We began with a nanobody of 121 residues that had no settled place on its target, a bacterial protein annotated as a probable Fe(2+)-trafficking protein. Nobody measured binding here: every structure and every effect was computed.

The target sequence was: MSNKVICRKYKEELDGMDKPPFPGPKGEDLFKNVSQKAWDEWLEHQKMLINEGQLNLADRESRNWLNKQMELFLSGEDYAKPSGYRPSE

The starting nanobody was: QVQLVESGGGSVQAGGSLRLSCAASGYSIISLDMAWFRQAPGKGDERVAVIYSLVGRTNYADSVKGRFTISQDNAKNTVYLQMNSLKPEDTALYYCASRGLYSDSDEYDNWGQGTQVTVSS

This is the structural model for those sequences.
Amino acid sequence: MSNKVICRKYKEELDGMDKPPFPGPKGEDLFKNVSQKAWDEWLEHQKMLINEGQLNLADRESRNWLNKQMELFLSGEDYAKPSGYRPSE
Amino acid sequence: QVQLVESGGGSVQAGGSLRLSCAASGYSIISLDMAWFRQAPGKGDERVAVIYSLVGRTNYADSVKGRFTISQDNAKNTVYLQMNSLKPEDTALYYCASRGLYSDSDEYDNWGQGTQVTVSS
Repeated sequence: MSNKVICRKYKEELDGMDKPPFPGPKGEDLFKNVSQKAWDEWLEHQKMLINEGQLNLADRESRNWLNKQMELFLSGEDYAKPSGYRPSE
Repeated sequence: QVQLVESGGGSVQAGGSLRLSCAASGYSIISLDMAWFRQAPGKGDERVAVIYSLVGRTNYADSVKGRFTISQDNAKNTVYLQMNSLKPEDTALYYCASRGLYSDSDEYDNWGQGTQVTVSS
């Protein structure tokens, strides 16, 4: 069942996820505040980070680093798009 | 309400095979570390296999390497353990567990009830 959320990343109402992406308070927060679109984009970005960085997923520091990247990627602030941004096309 | 439910256990002769399933409900497994543990009588828990679901990387205990294979089906939200060339020492309660890839802890935070595997000589 598709629910609408005000997506933290895109700051608009979009289809939410159908279940939390993982258990616990962080997963519940993402479930309530992140669209399925933004989550899917993060998953593809995360695969790139893991593979290009050759991260050891058994390593706690690597997992902590990924968590930080997730928060930045899904944040409500977009440091690459200043106010008034226009695509070059 | 996250639940892990194991199935596929049973009795088998040495040299045989079994496939265990661990179905997850309540959350998607794709961003989780999923693992199979076993507990033999009088012994502590042993993590026999882990899969890092997003990238598909796996790791195995030396005791099962080459004989067991962990895999997943994201469409069914299910993790499998294919156990080949079973030995009597593989007799144990097998259970699955999950841990958030983004967890602050190294501990598994959700556990299944387990399914019994008995290997006869």

Each step made one mutation in the parent sequence, meaning the best design so far. Positions were counted straight along each chain, without an antibody numbering scheme.

## Step 1: position 29

The first mutation, I to L at position 29 in CDR1, left predicted binding about the same. It only moved a branch on a hydrophobic side chain, and neither version could be placed reliably on the target. We kept I29.

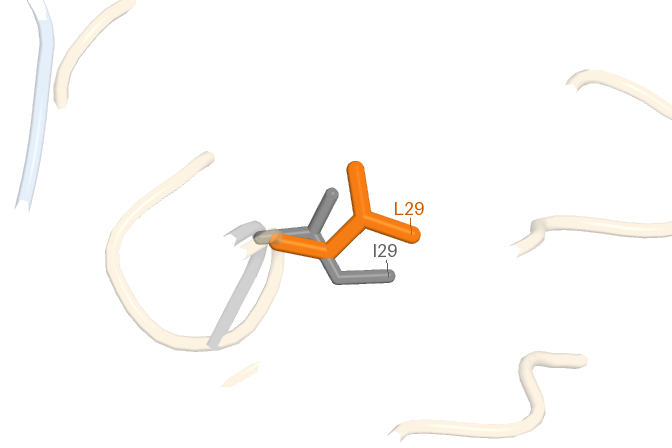
I to L at position 29, with the old side chain gray and the new one orange; target residues, blue in these close-ups, were too distant to draw here. Only one of the repeated predictions is pictured each time, with dashes for its possible hydrogen bonds; the discussion ignores those that don't recur across predictions.

## Step 2: position 32

The reverse swap further along CDR1, L to I at position 32, made no real difference to predicted affinity. Size and greasiness were conserved, the placement stayed uncertain, and L32 remained.

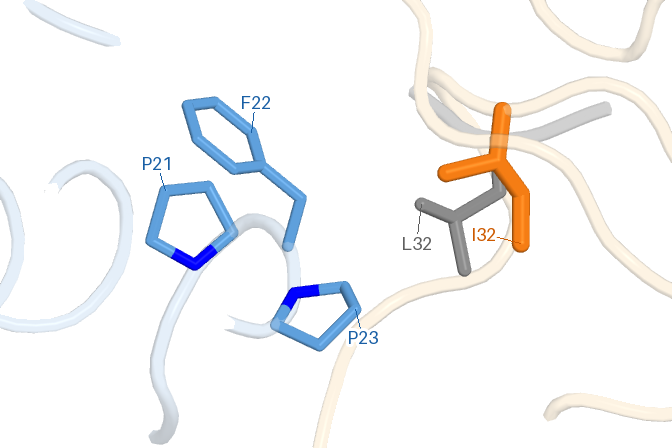
L to I at position 32, with target residues P21, F22 and P23.

## Step 3: position 55

In CDR2 came V to M at position 55, and the modelled interaction held level. Methionine offered a longer, more flexible side chain, but no dependable binding mode emerged. The parent sequence kept its valine.

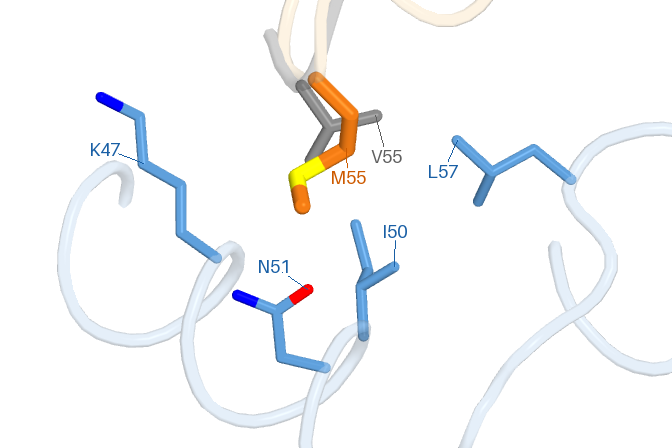
V to M at position 55, with target residues K47, I50, N51 and L57.

## Step 4: position 28

With S to N at position 28, back in CDR1, predicted binding was essentially unchanged. Trading a hydroxyl for an amide did not settle the nanobody, and the mutation was dropped.

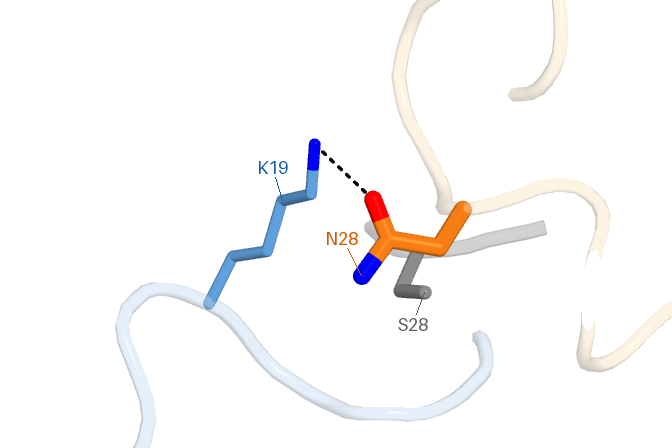
S to N at position 28, with the target's K19.

## Step 5: position 104

D to Y at position 104, in CDR3, gave much the same predicted affinity. Chemically this was a big change, from a small acid to an aromatic ring, but there were still no trustworthy contacts to compare. D104 stayed.

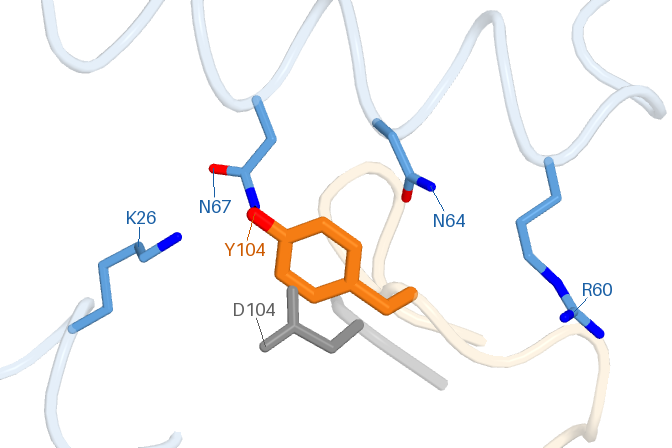
D to Y at position 104, with target residues K26, R60, N64 and N67.

## Step 6: position 109

D to I at position 109 left the modelled interaction about where it had been. A hydrophobic group in place of a charge near the end of CDR3 did not resolve the placement, so the starting design was still the parent sequence.

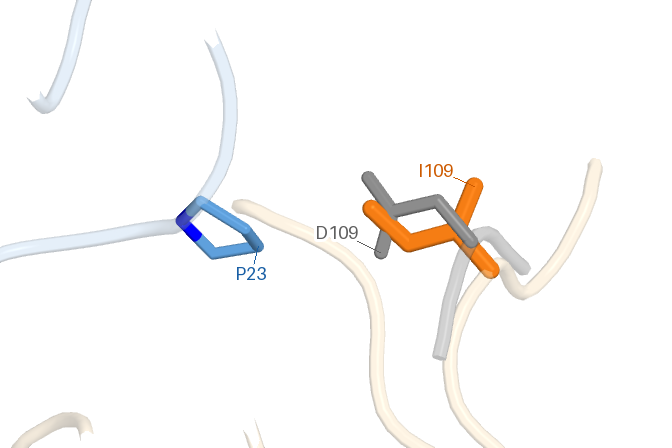
D to I at position 109, with the target's P23.

## Step 7: position 105

Next came S to P at position 105, in CDR3, and predicted binding was stronger. The nanobody now took up a credible position, with its new proline resting against the target's A58, R60 and R63. Proline restricts the backbone and presents a small nonpolar ring, so it may have both shaped the loop and supplied a surface to lean on. P105 was carried forward.

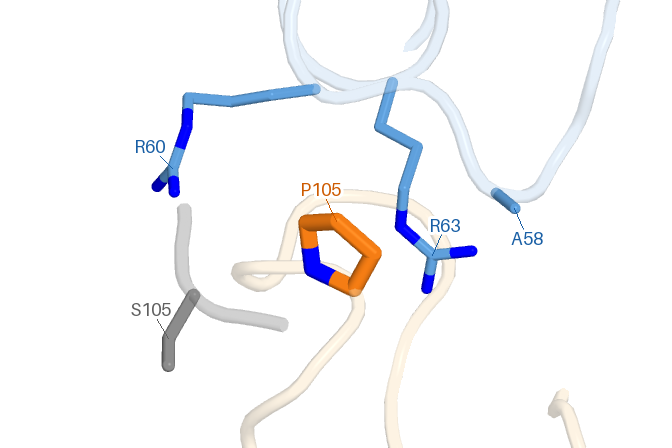
S to P at position 105, with the old binder laid onto the new pose beside target residues A58, R60 and R63.

## Step 8: position 28

S to T at position 28 lowered predicted affinity. The serine had touched the target's K19 and shared a backbone hydrogen bond with its P20. Threonine kept the K19 contact but lost that bond, and the binder's L101 came away from the target's R63. A branch so close to the main chain may have disfavored the local shape of CDR1. We kept S28.

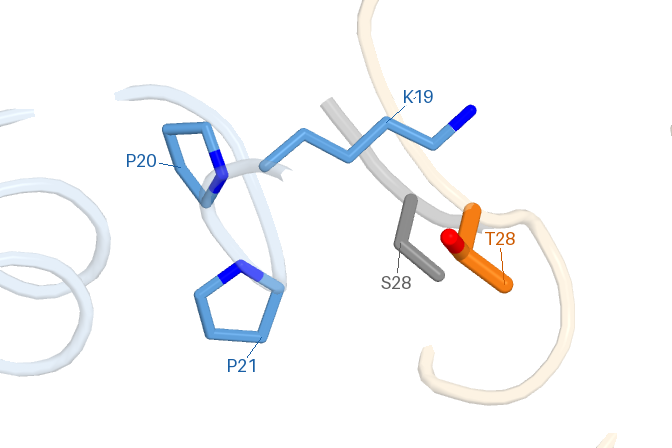
S to T at position 28, with target residues K19, P20 and P21.

## Step 9: position 27

Next door, Y to Q at position 27 made the modelled interaction weaker. Tyrosine had lain against F22 and P23 in a target loop. Glutamine touched P21 and F22 instead and hydrogen-bonded to the P21 backbone. The binder's Y102 gained a bond to the target's Q46, but its S28 lost the bond to P20 and its L101 left R63. The new polar contacts apparently could not replace a broad ring against that nonpolar loop, and Y27 stayed.

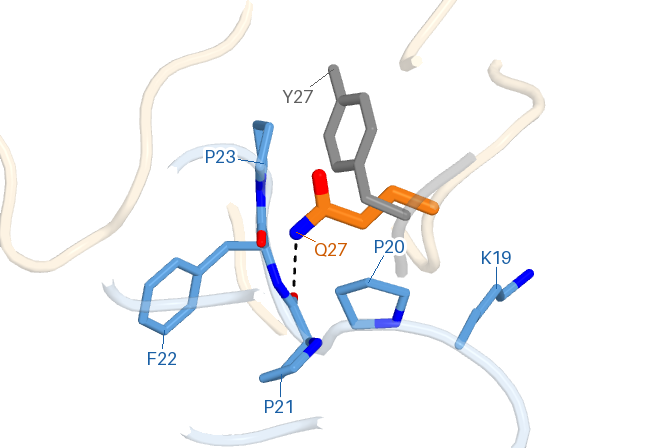
Y to Q at position 27, with the target's K19 through P23.

## Step 10: position 27

With Y to H at position 27, predicted binding was weaker. Histidine touched the target's P21, F22 and P23 and bonded to the P20 backbone, while the binder's Y102 gained contacts with target residues W42 and Q46. Once more, the binder's S28 lost its backbone bond and L101 its contact with the target's R63. Both replacements suggested that this site preferred tyrosine's larger, more hydrophobic face, which we retained.

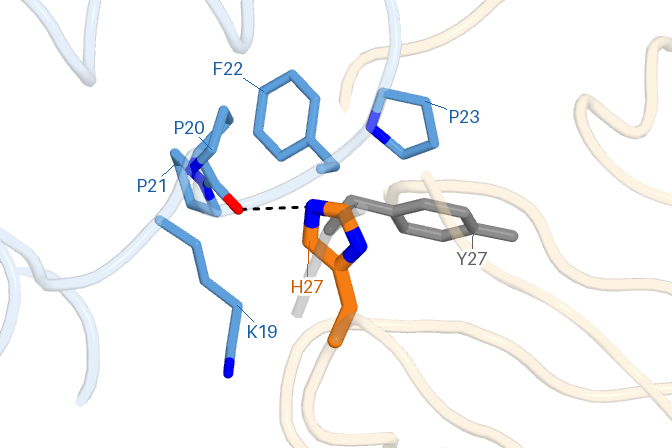
Y to H at position 27, with the target's K19 through P23.

## Step 11: position 100

G to W at position 100, in CDR3, gave lower predicted affinity. Glycine had offered only a backbone hydrogen bond to the target's R63. Tryptophan kept it and reached the target's F22 and P23, and the binder's G26, Y27 and Y102 picked up contacts too. However, its S28 parted from the target's P20, and its L101 from R63. Perhaps the bulky indole could fit only by displacing the loops around it. The mutation was set aside.

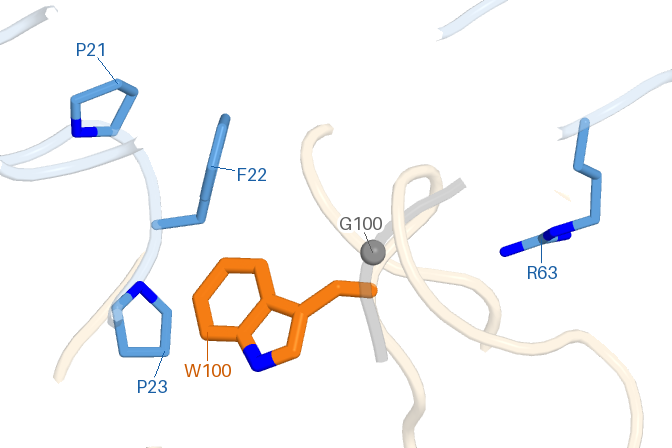
G to W at position 100, with target residues P21, F22, P23 and R63.

## Step 12: position 103

S to N at position 103 had no appreciable effect on predicted binding. Either residue at this CDR3 site bonded to the target's R63 through its backbone, which probably explained why the swap mattered so little. S103 remained.

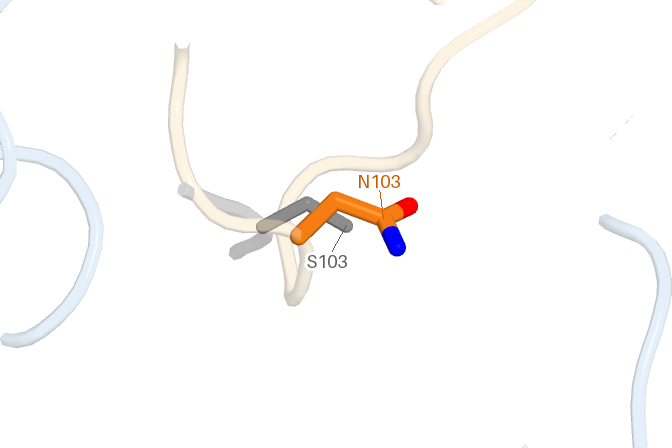
S to N at position 103, with no target residue near enough to draw.

## Step 13: position 100

With G to H at position 100, the modelled interaction got stronger. Histidine preserved the backbone bond to the target's R63 and added a ring against F22. Elsewhere, the binder's V2 met the target's P23, its S31 met P21, and its Y102 bonded to Q46.

There were losses as well: the binder's R57 let go of the target's N51, and its S28 and L101 lost the same contacts as with tryptophan. Those losses alone therefore could not account for the earlier setbacks. A plausible reading was that histidine filled space that glycine left empty, without tryptophan's bulk. H100 joined P105 in the parent sequence.

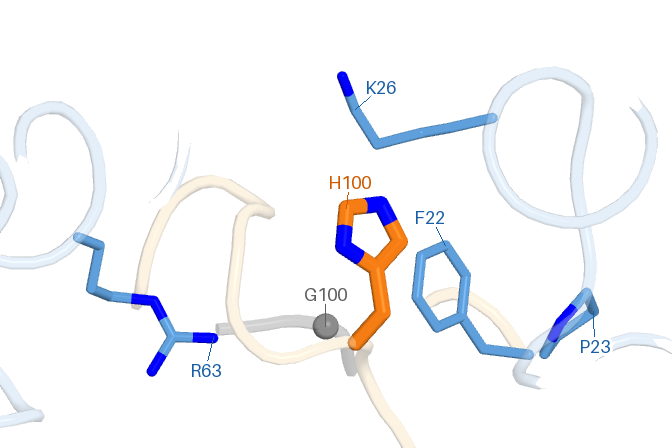
G to H at position 100, with target residues F22, P23, K26 and R63.

## Step 14: position 99

R to L at position 99, in CDR3, weakened predicted binding. The arginine had sat near the target's R63, so removing a like charge might have seemed helpful. But leucine only grazed R63, and the binder's S31 left the target's P21, although its R57 regained the bond to N51. The contacts did not really explain the result; arginine may have been supporting the loop's shape. We kept R99.

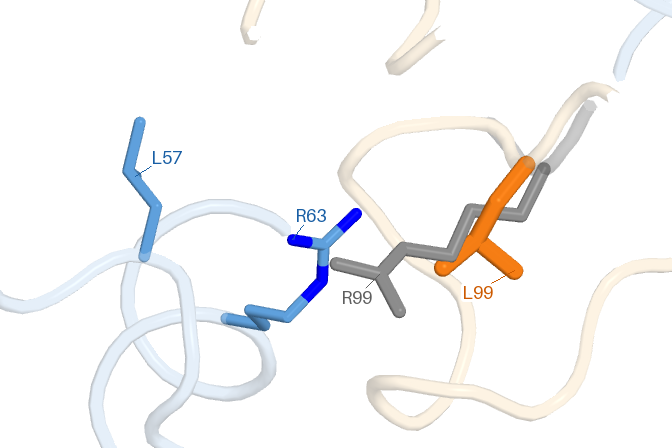
R to L at position 99, with target residues L57 and R63.

## Step 15: position 52

After Y to H at position 52, in CDR2, predicted affinity was lower. Both rings rested on the target's L57. The binder's R57 gained a bond to the backbone of target I50, while its S31 lost touch with P21. The smaller, more polar histidine was probably a poorer partner for leucine, and Y52 stayed.

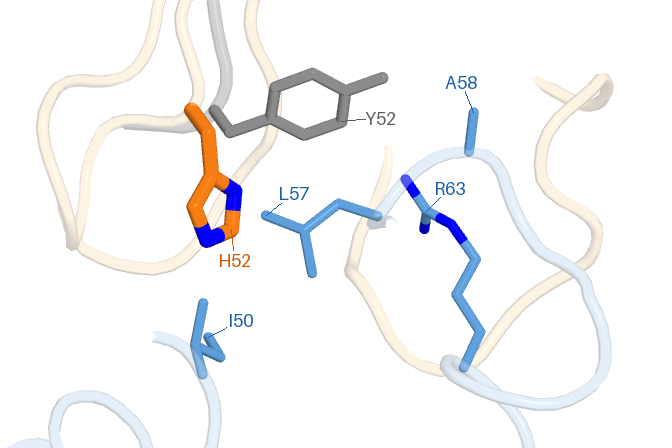
Y to H at position 52, with target residues I50, L57, A58 and R63.

## Step 16: position 54

L to R at position 54, also in CDR2, weakened the modelled interaction. Leucine had nestled against L43, Q46 and K47 on a target helix. Arginine still touched K47 and formed hydrogen bonds to Q46 and the L43 backbone. The binder's G26 and Y27 gained contacts, but its V2, S31 and V55 lost theirs with the target's P23, P21 and K47, respectively. Giving up nonpolar packing while placing a positive charge beside a lysine likely outweighed the new bonds. L54 was retained.

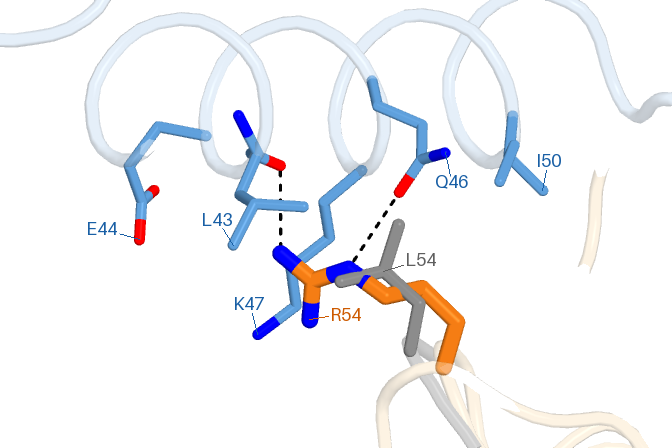
L to R at position 54, with target residues L43, E44, Q46, K47 and I50.

## Step 17: position 99

R to Y at position 99 made predicted binding far weaker. Where arginine had lain close to the target's R63, there was now no reliable placement for the nanobody at all. Neither an aliphatic nor an aromatic substitute had served, which hinted at a structural need for arginine's long, charged side chain. The parent sequence kept it.

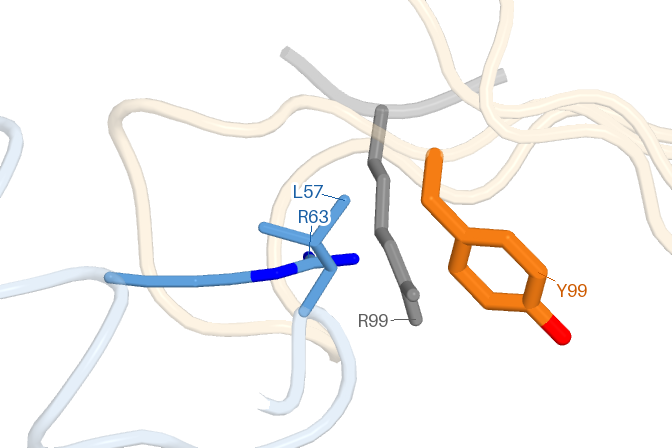
R to Y at position 99, with target residues L57 and R63.

## Step 18: position 33

D to Q at position 33, in CDR1, raised predicted affinity. Aspartate had formed a salt bridge with the target's R63, whereas glutamine made no consistent target contact. The binder's D106 also lost its salt bridge to the target's R60, and its L54 left Q46. In return, the binder's S28 recovered its backbone bond to the target's P20, its S31 moved from P21 to L43, and its L101 reached L66. The benefit seemed indirect, perhaps from a better seating of the loops. Q33 was carried forward.

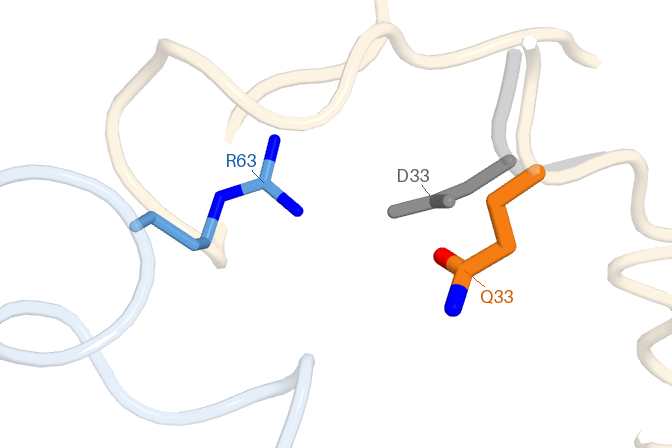
D to Q at position 33, with the target's R63.

## Step 19: position 52

Y to H at position 52 was tried on this new parent sequence, and predicted affinity was far lower. By now the tyrosine lay against the target's I50 as well as L57, and hydrogen-bonded to Q46. With histidine, the nanobody no longer held a dependable position. The same mutation cost more than before, probably because more of the interface had come to rely on Y52, which we kept.

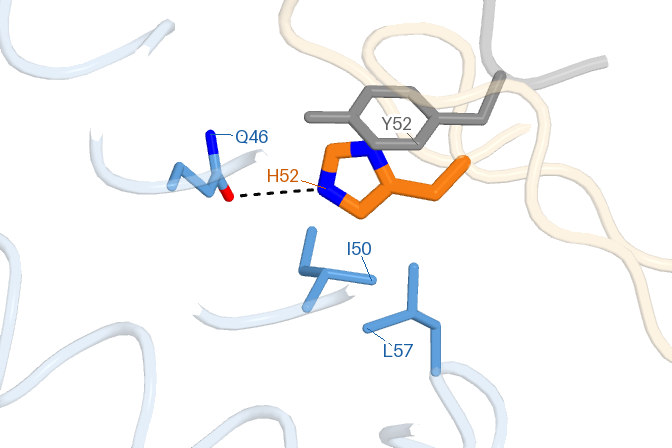
Y to H at position 52, with target residues Q46, I50 and L57.

## The resulting design

The best design combined S to P at position 105, G to H at position 100 and D to Q at position 33. Its predicted binding was far stronger than at the start, although the interface was modelled with only moderate confidence.

Its sequence was: QVQLVESGGGSVQAGGSLRLSCAASGYSIISLQMAWFRQAPGKGDERVAVIYSLVGRTNYADSVKGRFTISQDNAKNTVYLQMNSLKPEDTALYYCASRHLYSDPDEYDNWGQGTQVTVSS

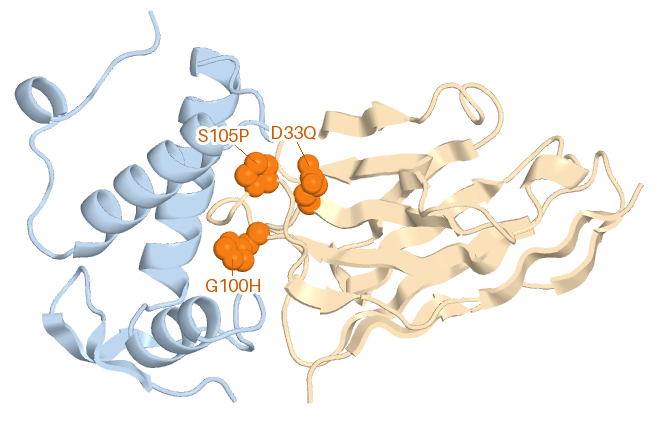
The whole final complex, with the target pale blue, the binder pale orange and the side chains that differ from the start as orange spheres.

So what did this target want from a binder? Against its P20 to P23 loop, the predictions favored rings of the right size: tyrosine at binder position 27 and histidine at 100, with a small serine at 28. Along the target's L43 to I50 helical face and nearby L57, they favored tyrosine at binder position 52 and a hydrophobic leucine at 54.

Around the target's R60 and R63, they favored proline at binder position 105, arginine at 99 despite its charge, and neutral glutamine over aspartate at 33. The binder's Y102 also lay among target residues including F22, W42, Q46 and M70, and its D104 paired with R60, though neither was varied once the nanobody had settled.

The predictions argued against smaller polar replacements for the binder's Y27 and Y52, branching at 28, a positive charge at 54, hydrophobic substitutes at 99 and tryptophan's bulk at 100. Overall, they appeared to favor a well-fitted shape over any single added hydrogen bond or salt bridge.